The target was the histidine utilization repressor of Alphaproteobacteria, possibly a single domain of it.

Target sequence: MTLSLHERIRTDIETGILSGKLAPDQRIPVEHELMEVYGCSRMTVNKALSALVAAGLIDRRKRAGSFVARPKVDSMVLDVPDLAAEVAKRGGVYGYRLLIRKVRAPDRDKGEEQALAGTGKLLQIDGIHLADGVPLAVERRLISLAAVPAIEEIDPEVESPGGWLLRHVPWTEAETRISAVPAEGETATLLGVGPTTPCLLVERQTWRGKERITSVQQYFLGDQYSLVARFGHGVPAK

Starting nanobody, numbered sequentially along the chain: EVQLVESGGGVVQPGGSLRLSCVASRIDVSLSLIAWYRQTPGNQRDWLATIRDDGNTIYADSVKGRFTVSRDNAKNTVYLQMNSLRPEDTALYYCRDFLGDYWGQGTLVTVSS

Predicted complex (target, then binder):
């Protein structure tokens, strides 16, 4: 079945974004160029671009054109952290040790995995974040291969999965839940601590429009990591 | 990193022919939308022709019937066959991976008697 030209344009741009060929904030070719290169009317181009805007994959900037969407954070309390940058800021040496890298189908009994996978499979990529060679956090991460096919090509020895996602994948919304939990089982063993050692559990889900990108659980040692928010008027938020 | 390298430019008489090549690395031309452009000094680059991943081609009116774009997937190369060349075809010719916005360095074509 042959795609219409507007579907072809939309799919080409969408695939470029999802594969990382088009980076966040990158300019989408202007309408005139799209009309020339695809051999189509302005109405056809506008239809494709409007669909991409509605999906949250691109946004229009007045008098500047259309750009690959970048994440927006509505809360001042938390950004999506770059752990490598945070460790470096403290004068430490960041490391990442890969534990599991596995492509798999979503668990049939877990609706959250099914919602994340969409029509495709999941990349399970678990690892340990290190500061000066010492465990800082144990991470269990799932990434939608339908949403981010380019993730299969990364080298975790070069860039952690979370760091790569932050720099290369547009996202529009994230939900973060933070809990205090004791280290237990395998997590305690991987962190090199006793089974009741306090941890911060950070659970995050990330979306691009209505499409889910990644789901992650991170167990941080409570004595080595804290989350700080500073608000205006010199009064810290609790 | 993505690279596109054009070659095949040179000096040719009016009415002559040249075949330009665009060799790609780190992208698959069979999965890409590759376009040819040309530029004269002091002017913007002008679009000439496109070859899509499905093999369909489209041409600017100024070159339709004289220029043909083709692709050799095994060599990861896109070609521009230029026939019936005119002095106004004198320009620096570029290939582009349209969506990735990668350009080659260009190859010079001079059409003169």
């Amino acid at each position: 079945m042959t795609l219409s030209l507007h579907e072809r344009i939309r799919t080409d741009i969408e695939t470029g974004i999802l594969s990382g060929k088009l980076a966040p904030d990158q300019r989408i070719p202007v309408e005139h160029e799209l009309m020339e290169v695809y051999g189509c009317s302005r109405m056809t181009v506008n239809k494709a671009l409007s669909a991409l805007v509605a999906a949250g994959l691109i946004d229009r900037r007045k008098r500047a054109g259309s750009f690959v969407a970048r994440p927006k954070v509505d809360s001042m309390v938390l950004d999506v952290p770059d752990l490598a940058a945070e460790v470096a800021k403290r004068g430490g040496v960041y490391g990442y040790r890969l534990l599991i890298r596995k492509v798999r189908a979503p668990d049939r009994d877990k609706g959250e995995e099914q919602a994340l996978a969409g029509t495709g499979k999941l990349l399970q990529i678990d690892g340990i974040h290190l500061a000066d060679g010492v465990p800082l956090a144990v991470e269990r991460r799932l990434i939608s291969l339908a949403a981010v096919p380019a993730i299969e090509e990364i080298d975790p020895e070069v860039e952690s999965p979370g760091g790569w996602l932050l720099r290369h994948v547009p996202w529009t919304e994230a939900e973060t839940r933070i809990s205090a939990v004791p280290a237990e089982g395998e997590t305690a063993t991987l962190l090199g601590v006793g089974p009741t050692t306090p941890c911060l559990l950070v659970e995050r889900q990330t979306w691009r429009g209505k499409e889910r990108i990644t789901s992650v659980q991170q167990y941080f040692l409570g004595d080595q990591y804290s989350l700080v928010a500073r608000f205006g008027h010199g009064v810290p938020a609790k | 990193e993505v690279q596109l390298v054009e070659s095949g430019g040179g000096v040719v008489q009016p009415g002559g022919s040249l075949r330009l090549s665009c060799v790609a690395s780190r992208i698959d031309v069979s999965l890409s939308l590759i376009a040819w452009y040309r530029q004269t000094p002091g002017n913007q680059r002008d679009w000439l022709a496109t070859i899509r991943d499905d093999g369909n081609t489209i041409y600017a009116d100024s070159v339709k019937g004289r220029f043909t774009v083709s692709r050799d997937n095994a060599k990861n190369t896109v070609y521009l066959q230029m026939n019936s060349l005119r002095p106004e075809d004198t320009a620096l010719y570029y290939c582009r991976d349209f969506l990735g916005d990668y350009w080659g360095q260009g190859t010079l074509v001079t059409v003169s008697s």

Nothing was measured in a laboratory; every structure and outcome was a computed prediction.

The first variant carried tryptophan in place of Ser32 in CDR1 and alanine in place of Arg52 in CDR2. The serine had grazed target Lys21, and the arginine had lain near the like-charged target Arg8. Interaction was predicted to be favoured, and the variant became the parent, the basis for further mutations. Trp32 rested against target Thr15, Gly16 and Lys21, while Ala52 made no lasting contact. In CDR3, Phe98 gained target Tyr38, and Leu99 gained target Ile13 and Pro29. Added packing, relief of repulsion or both could have helped.

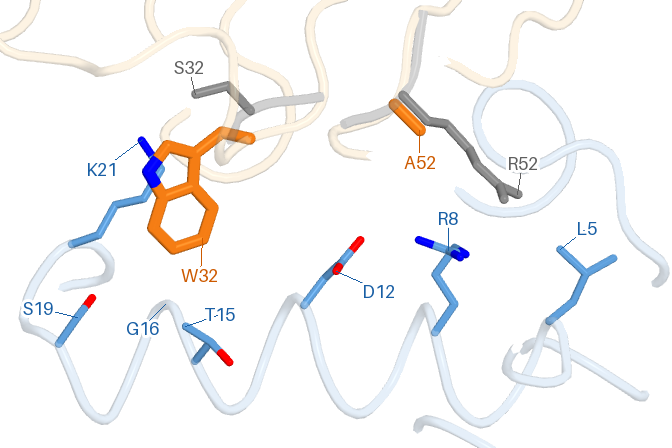
Tryptophan in place of Ser32 and alanine in place of Arg52, with old side chains gray, new ones orange and target residues, including Arg8, Thr15, Gly16 and Lys21, blue. Here and below, any dashes link polar atoms that lie close in one sampled model; the text counts only contacts that most of the models share.

Isoleucine in place of Phe98 was paired with phenylalanine in place of Leu99. Phe98 had covered target Pro29, Glu33, Leu34, Val37 and Tyr38; Leu99 had met target Asp12, Ile13 and Pro29 and formed a backbone hydrogen bond to Gln26. Computationally, this binder compared very unfavourably with the parent. Phe99 spread onto target Leu22, Leu34 and Tyr38, but Ile98 retained only Val37, suggesting that a ring at 99 could not compensate for losing the one at 98.

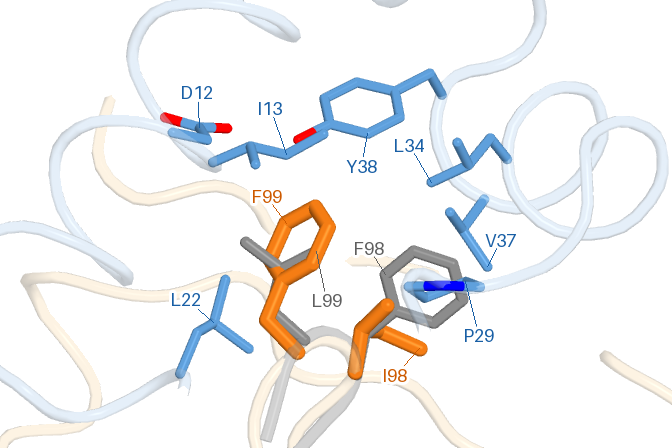
Isoleucine in place of Phe98 and phenylalanine in place of Leu99, with target Ile13, Pro29, Leu34, Val37 and Tyr38.

Glutamine in place of Asp54 came with asparagine in place of Leu99. The CDR2 aspartate had formed a salt bridge with target Arg8, and the leucine had lain against target Asp12, Ile13 and Pro29. This binder was expected to bind much worse, and no reliable pose emerged. Either the missing charge or a polar amide on a largely nonpolar surface might have been responsible.

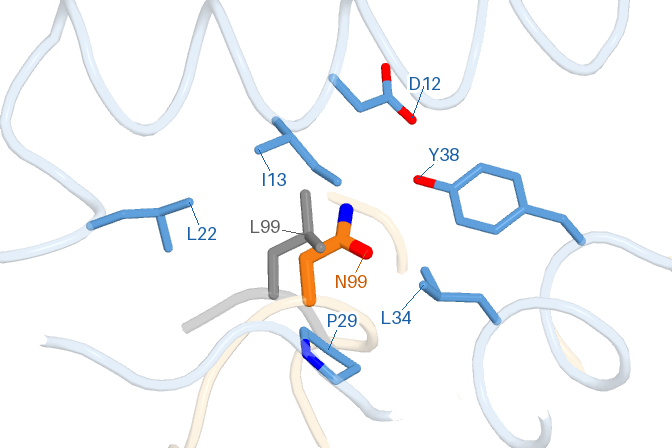
Asparagine in place of Leu99, overlaid on the parent's pose near target Asp12, Ile13 and Pro29.

Another variant had serine in place of Trp32, which had covered target Thr15, Gly16 and Lys21, and asparagine in place of Asp54, the partner of target Arg8. Interaction was predicted to be disfavoured. Ser32 only brushed Lys21, and Asn54 only brushed Arg8. Packing and a salt bridge vanished together, so their costs could not be separated here.

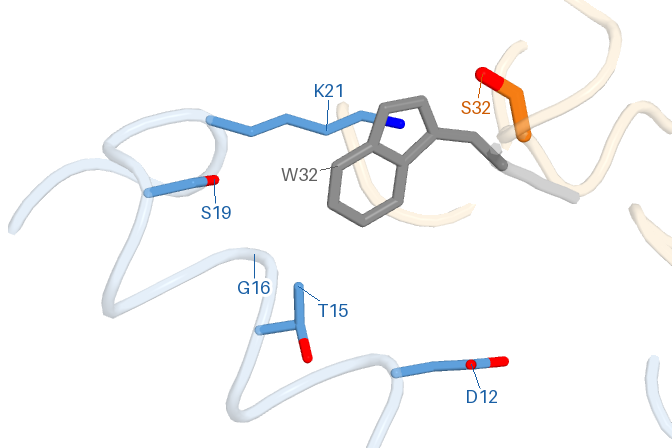
Serine in place of Trp32, with target Thr15, Gly16 and Lys21.

Serine in place of Asp54 was combined with phenylalanine in place of Ile58, also in CDR2. These residues had engaged target Arg8 and target Tyr38 and Gly39, respectively. In the model, binding compared very poorly with the parent's. Ser54 had little contact with Arg8, and Phe58 merely skimmed target Val37. Binder Thr50 also lost its hydrogen bond to the Val37 backbone, and Phe98 lost Tyr38, suggesting a disturbance beyond the mutated sites.

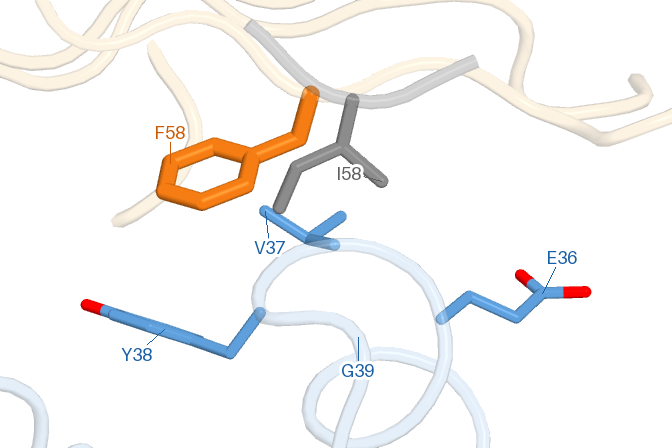
Phenylalanine in place of Ile58, with target Val37, Tyr38 and Gly39.

Arginine in place of Phe98 altered the side chain that spanned target Pro29, Glu33, Leu34, Val37 and Tyr38. The model indicated that this binder would likely bind far worse, and could not place it with confidence. Although Glu33 offered an opposite charge, the patch was mostly hydrophobic and probably ill suited to a guanidinium group.

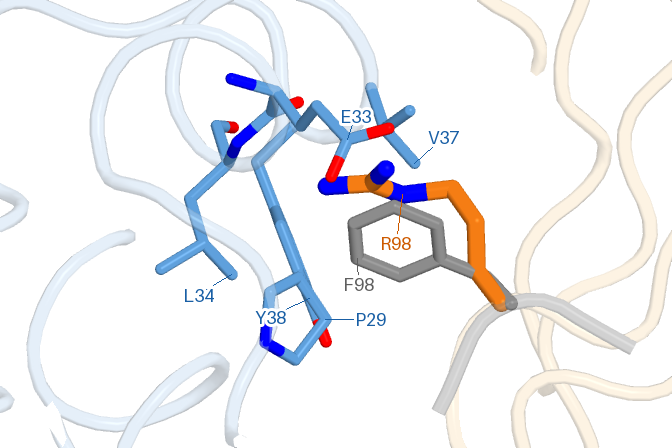
Arginine in place of Phe98, overlaid on the parent's pose near target Pro29, Glu33, Leu34, Val37 and Tyr38.

Phenylalanine in place of Ile58, which had touched target Tyr38 and Gly39, was then examined alone. Interaction was predicted to be strongly disfavoured. The ring met Tyr38 but not Gly39, perhaps fitting the end of this target helix less well than a branched aliphatic chain. This mutation could thus have sufficed for the earlier loss seen together with Ser54.

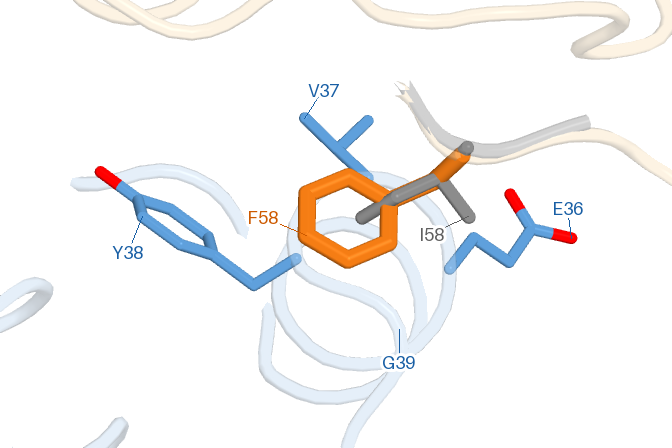
Phenylalanine in place of Ile58, beside target Glu36, Val37, Tyr38 and Gly39.

The next variant had phenylalanine in place of Thr50, a CDR2 residue that had both leaned on target Val37 and hydrogen-bonded to its backbone. Computed binding was much less favourable than the parent's. Phe50 touched target Val37 and Tyr38 without the hydrogen bond. In CDR1, Leu31 gained a backbone hydrogen bond to target Lys21 and Leu33 reached target Asp12, but Trp32 lost its packing. The bulky ring apparently shifted how the binder sat.

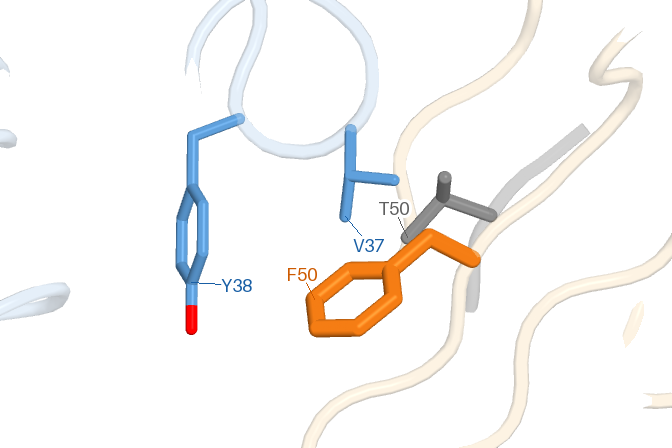
Phenylalanine in place of Thr50, with target Val37 and Tyr38.

Histidine in place of Ala52 changed a position that had no persistent target contact. The resulting binder was expected to bind better and became the parent. His52 lay against target Tyr38. Its mostly neutral ring plausibly added packing without restoring the original arginine's repulsion from target Arg8.

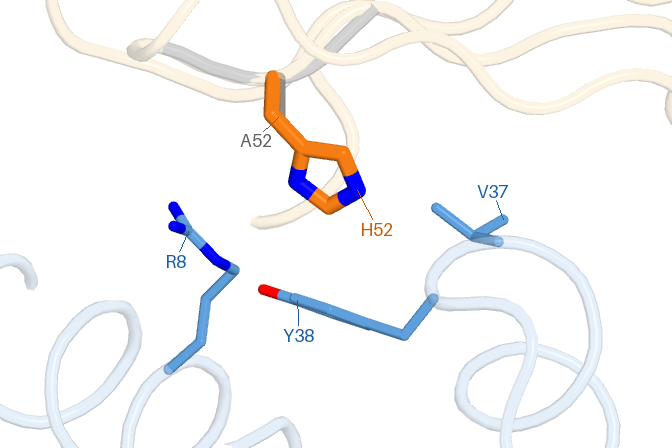
Histidine in place of Ala52, with target Arg8, Val37 and Tyr38.

Leucine in place of Thr50 again altered the residue that touched and hydrogen-bonded to target Val37. The prediction strongly disfavoured this interaction. Leu50 kept only the nonpolar contact. Binder Leu33 moved from Val37 to target Asp12, Phe98 lost target Tyr38, and Leu99 lost its hydrogen bond to target Gln26. As with phenylalanine, extra bulk seemed to unsettle other contacts.

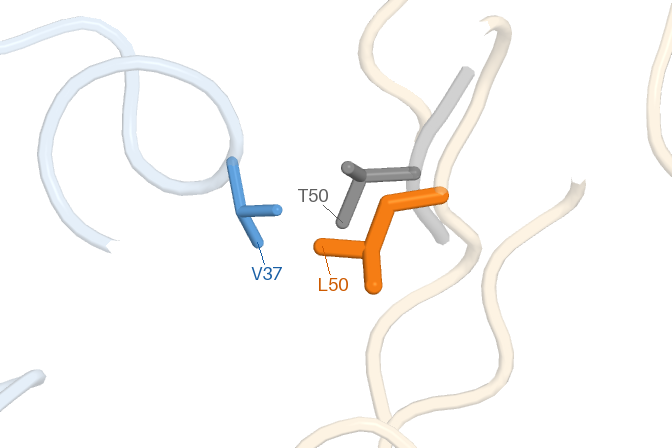
Leucine in place of Thr50, with target Val37.

Serine in place of Trp32, whose ring lay across target Thr15, Gly16 and Lys21, was next introduced singly. Computationally, this binder bound less favourably than the parent. Ser32 scarcely reached Lys21. His52 gained a hydrogen bond to the target Val37 backbone, but Phe98 lost target Tyr38 and Leu99 lost target Pro29. The tryptophan therefore contributed in its own right, probably by covering surface beside the small Gly16 and helping to seat CDR3.

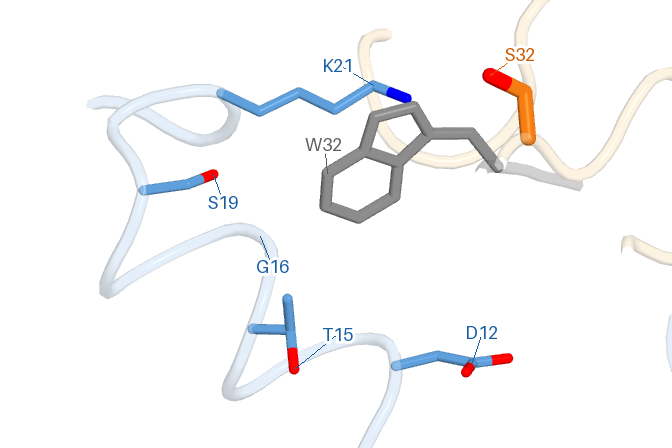
Serine in place of Trp32, beside target Thr15, Gly16 and Lys21.

Serine in place of Thr50, the neighbour of target Val37, accompanied tryptophan in place of Phe98, which covered target Pro29, Glu33, Leu34, Val37 and Tyr38. This binder was judged likely to bind far worse. Ser50 kept the hydrogen bond without the packing, His52 also bonded to the Val37 backbone, and Trp98 retained the phenylalanine's partners. Leu99, however, gained target Leu22 while losing Asp12 and the bond to Gln26. The larger ring may have displaced it, although neither mutation was isolated.

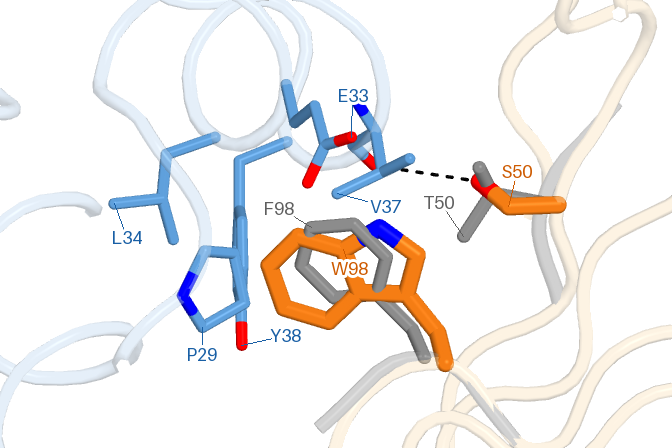
Tryptophan in place of Phe98 and serine in place of Thr50, with target Pro29, Glu33, Leu34, Val37 and Tyr38.

Methionine in place of Phe98 put a flexible chain where the ring had spanned the target from Pro29 to Tyr38. Predicted interaction was heavily disfavoured. Met98 reached target Pro29, Glu33 and Val37 but missed Leu34 and Tyr38. His52 gained a hydrogen bond to Val37, while Thr50 lost its own and Leu33 lost its contact there. Hydrophobicity evidently was not enough, and the ring's shape probably mattered.

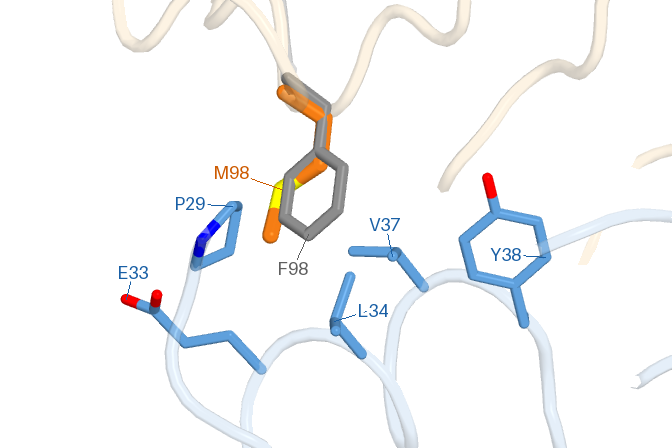
Methionine in place of Phe98, with target Pro29, Glu33, Leu34, Val37 and Tyr38.

Aspartate in place of Leu33 was joined by tyrosine in place of Phe98. Both original residues had touched target Val37 and Tyr38, and Phe98 also Pro29, Glu33 and Leu34. Modelled binding fell far below the parent's, and no dependable pose was found. Burying either a carboxylate or a hydroxyl on this hydrophobic surface could have been costly.

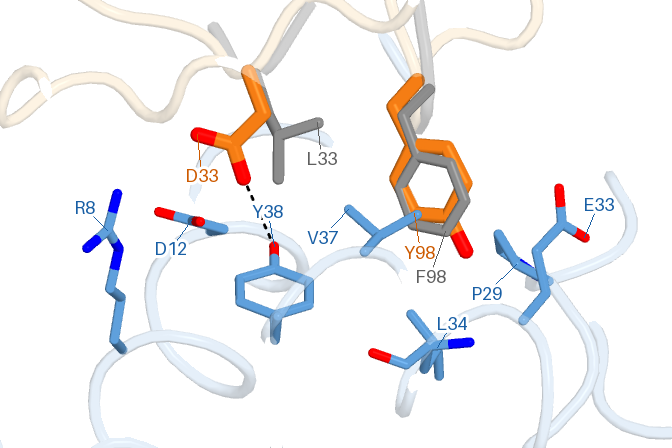
Aspartate in place of Leu33 and tyrosine in place of Phe98, with target Asp12, Pro29, Leu34, Val37 and Tyr38.

Serine in place of Asp54, which paired with target Arg8, was combined with leucine in place of Phe98, which lay on the patch around target Leu34. The binder was expected to bind much worse, and its placement was uncertain. The smaller leucine may have underfilled the patch, but the missing charge could also have contributed.

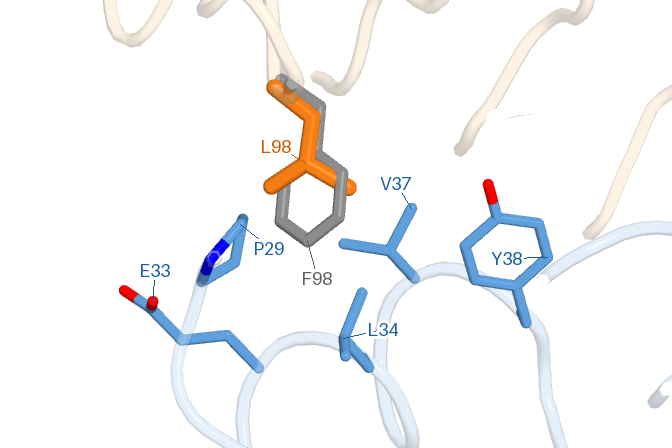
Leucine in place of Phe98, with target Pro29, Glu33, Leu34, Val37 and Tyr38.

Leucine in place of Gly100 added a side chain where CDR3 had passed lightly by target Lys21, Leu22 and Gln26. Interaction was predicted to be disfavoured. Leu100 rested against Lys21, so the contacts did not explain the decline. The loop may have needed glycine's backbone freedom.

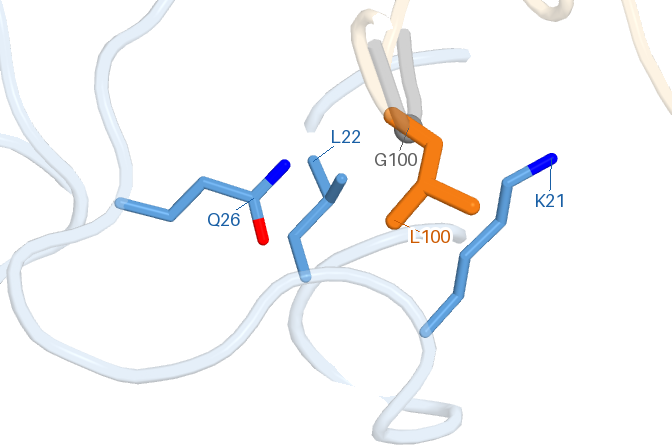
Leucine in place of Gly100, with target Lys21, Leu22 and Gln26.

Alanine in place of Thr50 shortened the residue that touched target Val37 and hydrogen-bonded to its backbone. Computationally, this binder compared favourably with the parent, and the mutation was kept. Ala50 still met Val37, and His52 now supplied the hydrogen bond, although Ile58 and Phe98 lost target Tyr38. The threonine hydroxyl was thus dispensable in this parent, and the earlier losses with phenylalanine and leucine more likely reflected crowding.

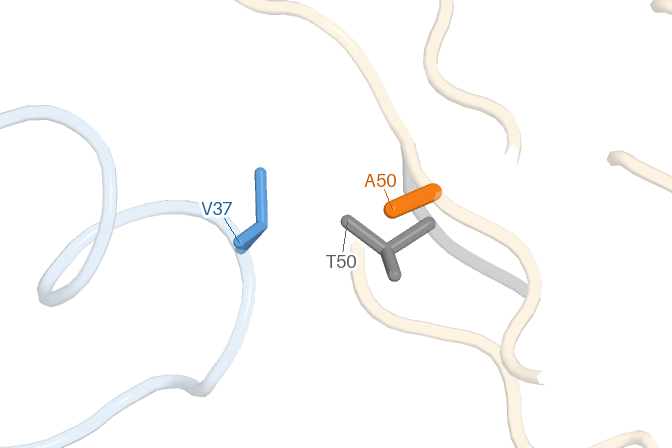
Alanine in place of Thr50, with target Val37.

This variant, carrying Trp32, Ala50 and His52, was the best overall. It was predicted to bind far better than the starting nanobody, with a confidently modelled interface.

Final sequence: EVQLVESGGGVVQPGGSLRLSCVASRIDVSLWLIAWYRQTPGNQRDWLAAIHDDGNTIYADSVKGRFTVSRDNAKNTVYLQMNSLRPEDTALYYCRDFLGDYWGQGTLVTVSS

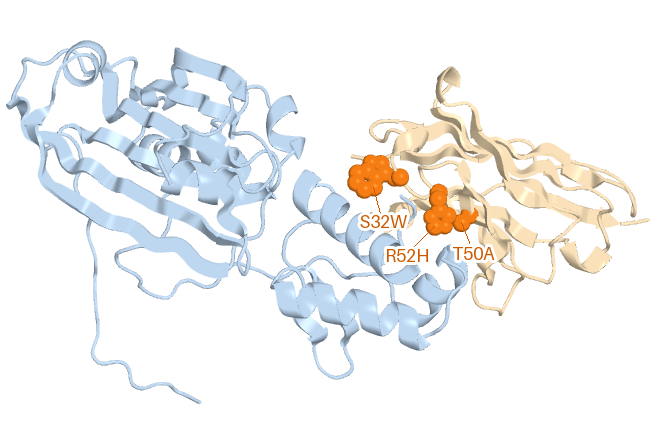
The final complex, with the target pale blue, the binder pale orange and side chains differing from the start as orange spheres.

The predictions favoured a closely fitted hydrophobic contact around target Pro29, Leu34, Val37 and Tyr38. Binder position 98 was best served by phenylalanine: methionine and arginine were very costly alone, as was every combination that replaced it. Around target Val37, the preferred arrangement was a small nonpolar residue at 50, histidine at 52 bonding to the backbone and touching Tyr38, and isoleucine rather than phenylalanine at 58. Leu33 and framework Trp47 completed this surface. A broad ring at 32 was favoured over target Thr15, Gly16 and Lys21, and glycine over leucine at 100. Leu99 lay against target Asp12, Ile13 and Pro29 while bonding to Gln26, though it was never varied alone.

Salt bridges also joined binder Asp53 and Asp54 to target Arg8, binder Arg96 to target Glu33, and binder Asp97 to target Lys21, but their individual worth was not established. The predictions argued chiefly against bulk at 50 or 58, a small serine at 32, and any departure from phenylalanine at 98.